Side-chain replacements in a minibinder against an organic solvent tolerance-like protein

The target is an organic solvent tolerance-like N-terminal domain-containing protein from Alphaproteobacteria, possibly one domain of the full protein. The site lies mostly on its strands, where aliphatic and aromatic side chains sit among charged and polar ones.

Target sequence: MKSAPLIAALLFTASATPLLAQTSALKGLDTSAPIDVDASRIEILDADNQAVFSGAVVIRQGQMTLNADTVRVLYTRSAGNDLAMKRLDARGNVKMVSPSERATANTGIYDVNAKIITMVGNVALDRGGNRLKGERLVLNLVTGQTSFDGRGGGTAATPGTTPGRVSGRFIVPPRATKTQ

The binder is a 72-residue minibinder, and it starts as: SEKERIAEIMKNEAYFAIFYMMMQGAKEEDIKELKYYLREFKKALAKPDFDLEELKEIYNKLMKLFEEIKRR

Here is the predicted structure of the unmutated complex.
């Protein structure tokens, strides 16, 4: 009864993965999809090719929602006079939300061309019920890979944390009867 | 004041309209036309005792042009 068939069945049903090995729900986000912006205030800084949104800013693209107190949009003018968003700099109470994950930080950068989201300062990632805390999060939207590290580059450490370290709490999943 | 609050709302809406058209890929000449009205609005607002009705007239021209460009 403890033979190879039972062990083989457990291998087929054992699909628990570490949090950082899990692919982000934002993998494959179409970064050319429309970006919707909602804010209380906007100013266009033409000399700098920037627009500054403030007052409970909400940005949506595909299944991603980004919240912040202030978002600075850097755009470029391409050949043929089209404008393209190049980078979004979010500051203050930054929150990034997708169907299965949520990240919070003091600041965030969405580099649209590089397809990378970076969050810095008091970072917390909640994905699949698992939570990590650190100072810097980098999400690659092409691969869905997430890296975490404790280097916030800080002049000020967050109270109650250890600079340069990552900490986490993991939920031990129940045995699954199905896999995907 | 109420007058200043109304002027700030109109300015904010004009900025949103221009940014929307920029992101929709509107022709550069159309964007420049919208920005012309925004500049005239901001000039009028900068007067020490600005006239709210003057601002409303400029704003209405800007928003009318905005709706016309959306249809082009």
């Amino acid at each position: 009864m403890k033979s190879a068939p039972l062990i083989a069945a457990l291998l087929f049903t054992a699909s628990a993965t570490p949090l950082l090995a899990q692919t982000s729900a934002l993998k494959g986000l179409d970064t050319s999809a429309p970006i919707d912006v909602d804010a209380s205030r906007i100013e266009i800084l033409d000399a700098d090719n920037q627009a500054v949104f403030s007052g409970a800013v909400v940005i949506r693209q595909g299944q991603m929602t980004l919240n912040a107190d202030t978002v600075r949009v850097l755009y470029t003018r391409s050949a043929g006079n089209d404008l393209a968003m190049k980078r979004l700099d979010a500051r203050g109470n930054v929150k990034m939300v997708s169907p299965s994950e949520r990240a919070t930080a003091n600041t965030g950068i969405y580099d649209v061309n590089a397809k990378i989201i970076t969050m810095v300062g008091n970072v917390a990632l909640d994905r699949g019920g698992n939570r990590l805390k650190g100072e810097r999060l980098v999400l690659n939207l092409v691969t869905g890979q997430t890296s975490f590290d404790g280097r916030g580059g800080g002049t000020a450490a967050t109270p109650g944390t250890t600079p340069g370290r990552v900490s986490g709490r993991f939920i031990v999943p129940p045995r699954a009867t199905k896999t995907q | 004041s109420e007058k200043e609050r109304i002027a700030e709302i109109m300015k904010n809406e004009a900025y949103f309209a221009i940014f929307y058209m920029m992101m929709q890929g509107a022709k550069e000449e159309d964007i420049k036309e919208l920005k012309y009205y925004l500049r005239e609005f901001k000039k009028a607002l900068a007067k020490p005792d600005f006239d709210l009705e003057e601002l409303k007239e400029i704003y209405n021209k800007l928003m009318k042009l905005f709706e016309e460009i959306k249809r082009r």

All structures here are computed rather than measured, so read every effect on binding as a prediction. The starting binder has no reliable placement on the target. Each variant is built from the best design so far, called the working design, and is compared with it.

The predicted binding verdict for F19W, in the binder's first helix, is a large improvement. With tryptophan here the binder takes up a defined position, and W19 rests against target I42, I44, A51, F53, Y75, L83 and M85. The broader indole ring probably covers this hydrophobic patch more fully than phenylalanine can. F19W enters the working design.

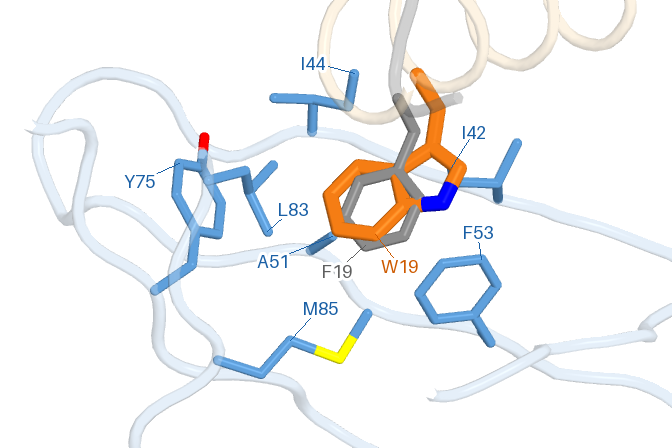
F19W is shown with the old side chain in gray, the new one in orange, and target I42, I44, A51, F53, Y75, L83 and M85 in blue. These views use one predicted model apiece and draw its polar contacts as dashes; the discussion ignores those that don't recur across predictions.

For I31K, in the binder's second helix, modelled affinity is compromised. Isoleucine only grazes target R77, whereas lysine brings a positive charge close to that arginine. The backbone hydrogen bond from binder A26 to R77 also disappears, plausibly because repulsion disturbs this edge of the interface. I31 stays.

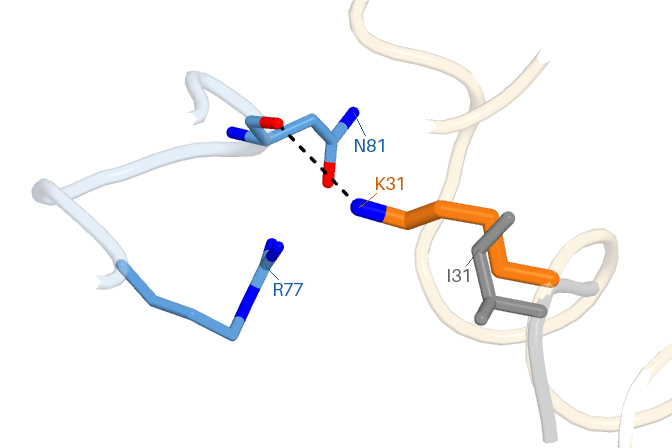
Binder I31K is shown with target R77 and N81.

For the variant combining I18V, W19F and K43R, predicted affinity declines. Binder position 18 still touches target I44, and binder position 43 has no lasting contact either way, but F19 gives up target I44 and L83. The binder also shifts, and its F16, A26 and K35 lose their respective contacts with target R41, R77 and D46. The smaller ring is the likeliest cause, though the replacements are not separated here. None is kept.

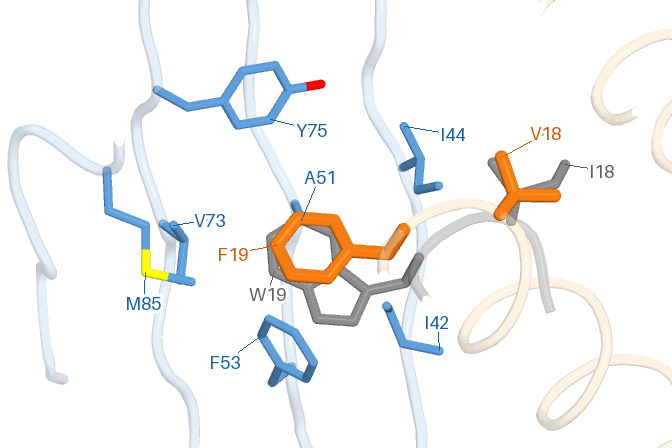
Binder W19F and I18V appear with target I42, I44, A51, F53, V73, Y75 and M85.

As a result of Y15E, I18Q and K35Q together, much of the computed affinity is lost. In the working design, binder Y15 lies along target I42, E43 and I44, binder I18 meets target I44, and binder K35 forms a salt bridge with target D46. The variant has no dependable bound arrangement. Removing nonpolar surface and a charge pair at once could explain this, but no one replacement can be blamed, and all are dropped.

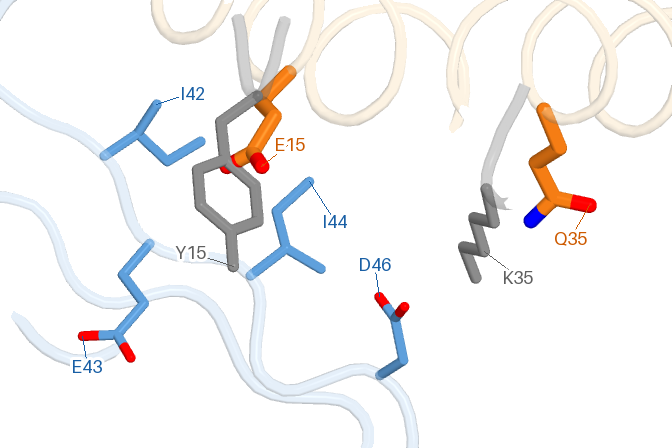
Binder Y15E and K35Q are drawn with target I42, E43, I44 and D46.

Bearing M22W in its first helix, the binder is expected to bind far less strongly. Methionine fits against target Y75 and L83 and has a backbone hydrogen bond to target R77. With tryptophan, the binder can no longer be placed with confidence. A flexible, unbranched chain may suit a space that cannot take a rigid double ring, so M22 remains.

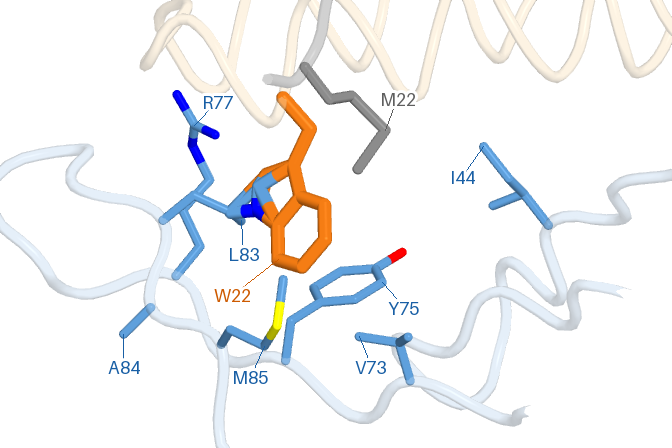
Binder M22W appears among target I44, V73, Y75, R77, L83, A84 and M85.

If you make F16K in the binder's first helix, predicted binding goes up. Phenylalanine touches target S40, R41 and I42, while lysine touches only I42, presumably with the hydrocarbon part of its chain. The contacts do not explain the gain, but they show that a residue touching more of the target need not give a better design. F16K joins F19W in the working design.

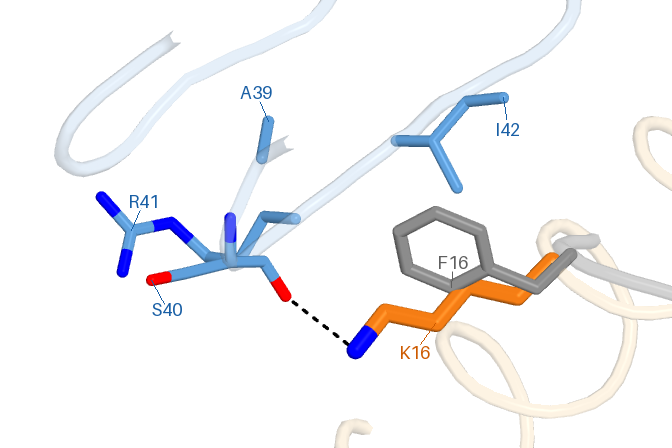
Binder F16K is shown beside target A39, S40, R41 and I42.

The computed verdict for E13Q, also in the first helix, is that binding is about steady. Neither glutamate nor glutamine makes a lasting contact with the target, which fits the small consequence of removing this charge. Binder M23 picks up a contact with target L83, without a clear benefit. The working design stays as it is.

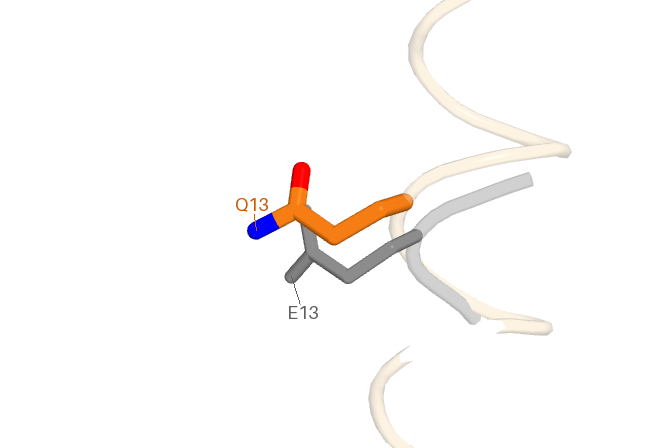
Binder E13Q is shown with no target residue near enough to draw.

For W19Y, predicted affinity is severely compromised. Tryptophan spans the target's hydrophobic patch from I42 and I44 to L83 and M85, and with tyrosine the binder has no well-defined position. Tyrosine and phenylalanine both fall short here, which suggests that the size and shape of the indole matter beyond its being aromatic. W19 is retained.

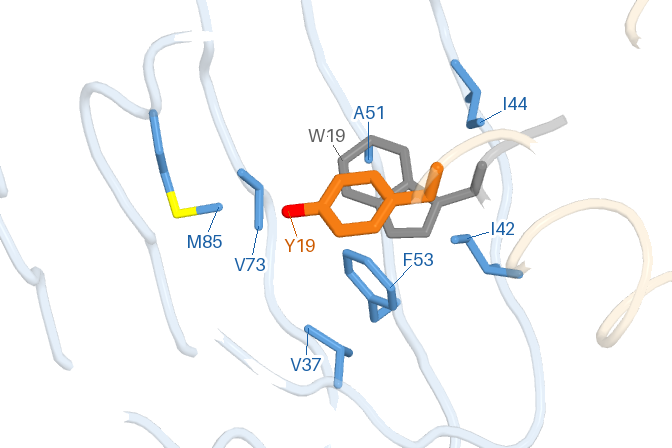
Binder W19Y is drawn with target V37, I42, I44, A51, F53, V73 and M85.

For the variant with K11L, E13Q and M23R, all in the first helix, modelled affinity improves. Binder positions 11 and 13 have no persistent target contact before or after. At position 23, methionine touches target M85, while arginine lies against both L83 and M85 and hydrogen bonds to the backbone of target I35. Its long nonpolar stem and polar tip offer a plausible explanation, though a contribution from the other replacements cannot be excluded. All three are carried forward.

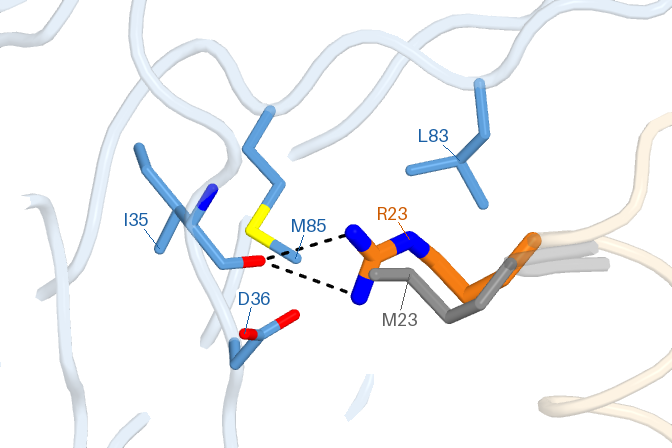
Binder M23R appears with target I35, D36, L83 and M85.

As a result of Y15R, a great deal of predicted affinity is lost. Arginine keeps the contact with target I42 and forms a salt bridge with target E43, but it does not cover target I44 as tyrosine does. Binder W19 loses I44 too. Elsewhere, binder K16 gains a hydrogen bond to the backbone of target A39, and binder M22 reaches I44. These additions apparently cannot make up for the lost aromatic packing, and Y15 stays.

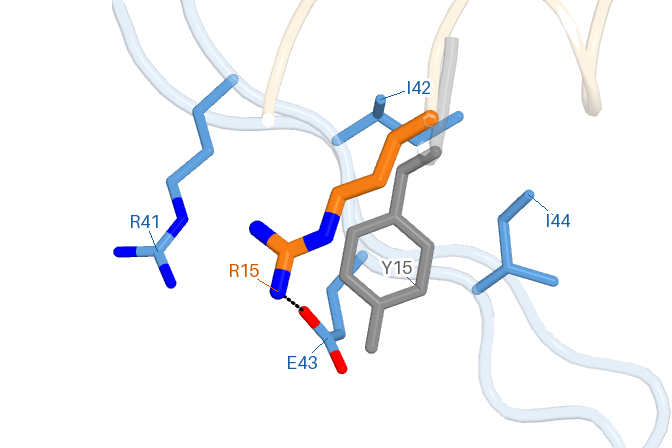
Binder Y15R is shown with target R41, I42, E43 and I44.

Bearing A26V, in the loop after its first helix, the binder is predicted to bind with roughly unchanged strength. Both residues make the same backbone hydrogen bond to target R77. A bond made through the main chain can be fairly indifferent to the side chain, as it seems to be here. The working design keeps alanine.

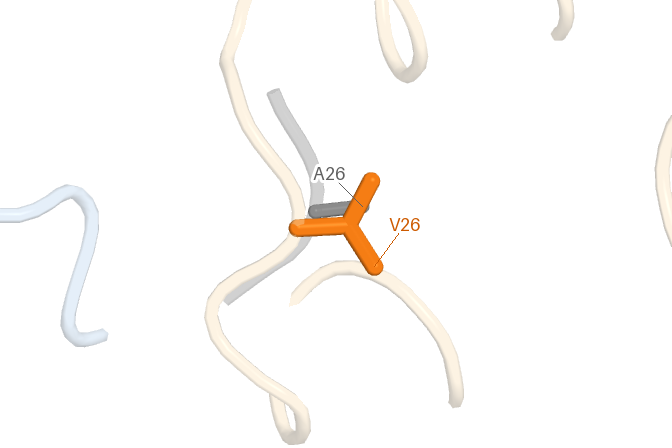
Binder A26V is shown with no target residue close enough to be drawn.

If you make R23L in this binder, computed binding goes down. Leucine still touches target L83, but loses target M85 and the hydrogen bond to the backbone of target I35. It is shorter than arginine and has no side-chain donor, so this single replacement supports the idea that reach and a polar tip are useful here. R23 is kept.

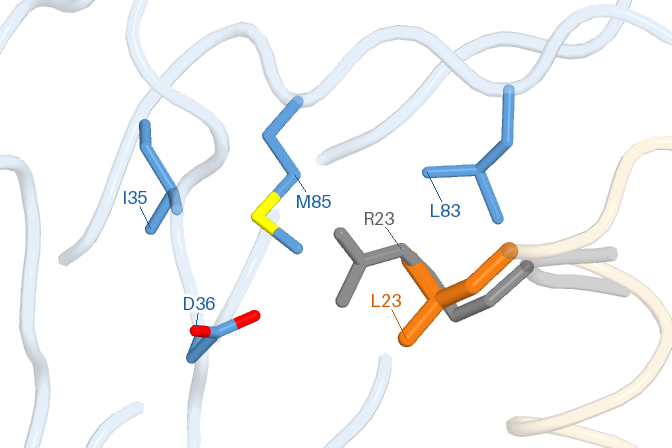
Binder R23L is drawn beside target I35, D36, L83 and M85.

The modelled verdict for I18V on its own is that binding stays about level. Valine is one carbon smaller than isoleucine and still rests on target I44, so either branched hydrophobic residue seems adequate. This also points toward W19F in the earlier decline with I18V and K43R, although the working design has changed since then. I18 is left in place.

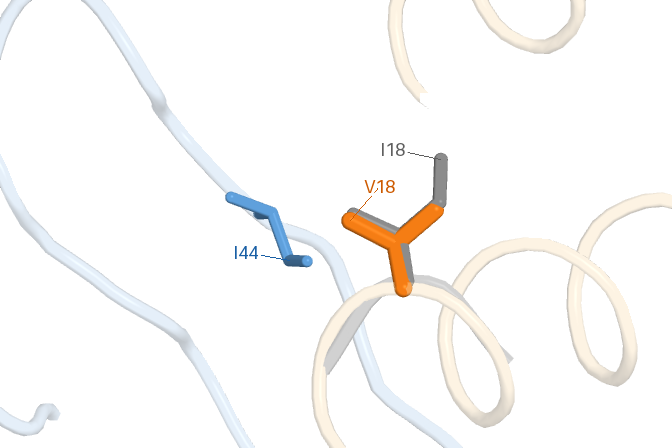
Binder I18V appears with target I44.

For Y15E alone, expected affinity is compromised. Glutamate touches target I42 and E43 and hydrogen bonds to the backbone of target I44, but the packing against I44 is lost, both from this position and from binder W19. Arginine causes the same losses with the opposite charge, which suggests that the missing ring is the shared problem. The working design keeps Y15.

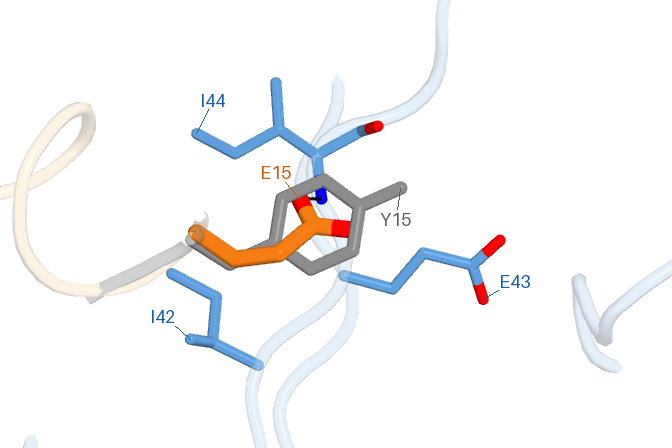
Binder Y15E is shown alongside target I42, E43 and I44.

For the variant carrying K16I, R23S and G25N, predicted affinity declines sharply. Binder I16 only brushes target I42, against which lysine was packed. Binder S23 scarcely reaches target L83 and loses both M85 and the bond to the I35 backbone. In the binder's loop, G25 makes only slight contact with target N81, whereas N25 lies against N81 and D82 and hydrogen bonds to D82. Binder M22 also gains packing against target R77. The losses on the helix seem to outweigh these gains, though their separate shares are unknown, and the variant is set aside.

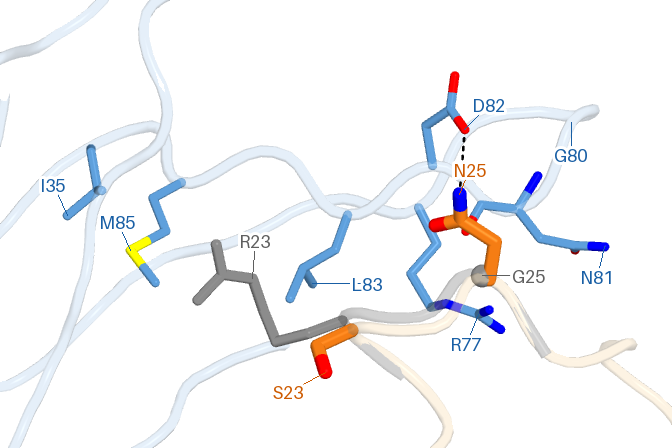
Binder G25N and R23S are drawn with target I35, R77, G80, N81, D82, L83 and M85.

As a result of K27T, in the same binder loop, computed affinity is neither clearly gained nor lost. Lysine skims target N81, and threonine skims target R77 and N81. Such glancing contacts probably contribute little either way, and the replacement is not adopted.

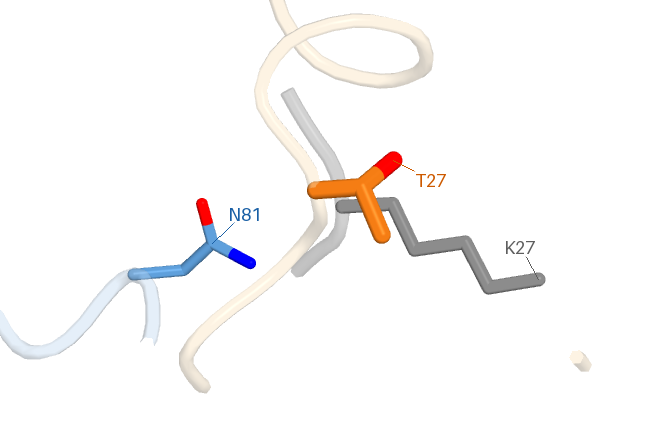
Binder K27T is shown with target N81.

The best design overall carries K11L, E13Q, F16K, F19W and M23R. It is predicted to bind far better than the starting binder, and its interface is modelled with confidence.

Final sequence: SEKERIAEIMLNQAYKAIWYMMRQGAKEEDIKELKYYLREFKKALAKPDFDLEELKEIYNKLMKLFEEIKRR

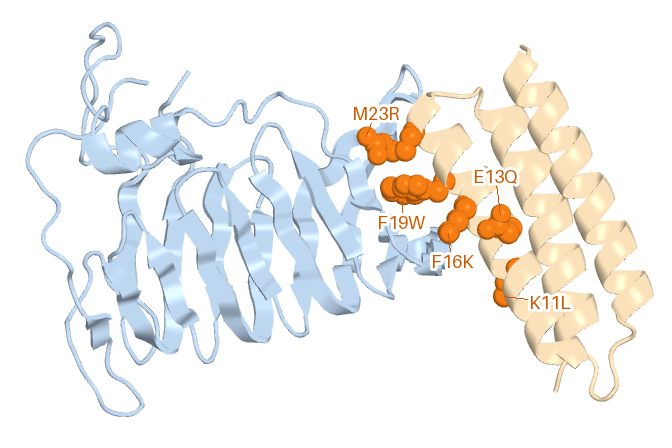
The whole final complex is shown with the target in pale blue, the binder in pale orange, and the side chains that differ from the start as orange spheres.

Against this target, the predictions favor a helix that lays a tryptophan, at binder position 19, across target I42, I44, A51, F53, Y75, L83 and M85. Around it they favor tyrosine at 15 along target I42 to I44, isoleucine or valine at 18, and a flexible methionine at 22. Lysine is preferred to phenylalanine at 16, and arginine suits position 23, where it lies on target L83 and M85 and reaches the I35 backbone. Polar contacts complete the modelled interface. Binder N12 bonds to the backbone of target S40 and I42, binder M22 and A26 make backbone hydrogen bonds to target R77, and binder E28 and K35 form salt bridges with target R77 and D46 respectively, although no variant isolates the worth of these bonds.

Binder positions 13, 26 and 27 tolerate the replacements tried. The predictions disfavor a smaller ring at 19, a bulky ring at 22, a charged residue in place of the tyrosine at 15, shorter side chains in place of the arginine at 23, and a positive charge at 31 beside target R77. They also argue against giving up packing on the target's hydrophobic strands in exchange for a new hydrogen bond or salt bridge.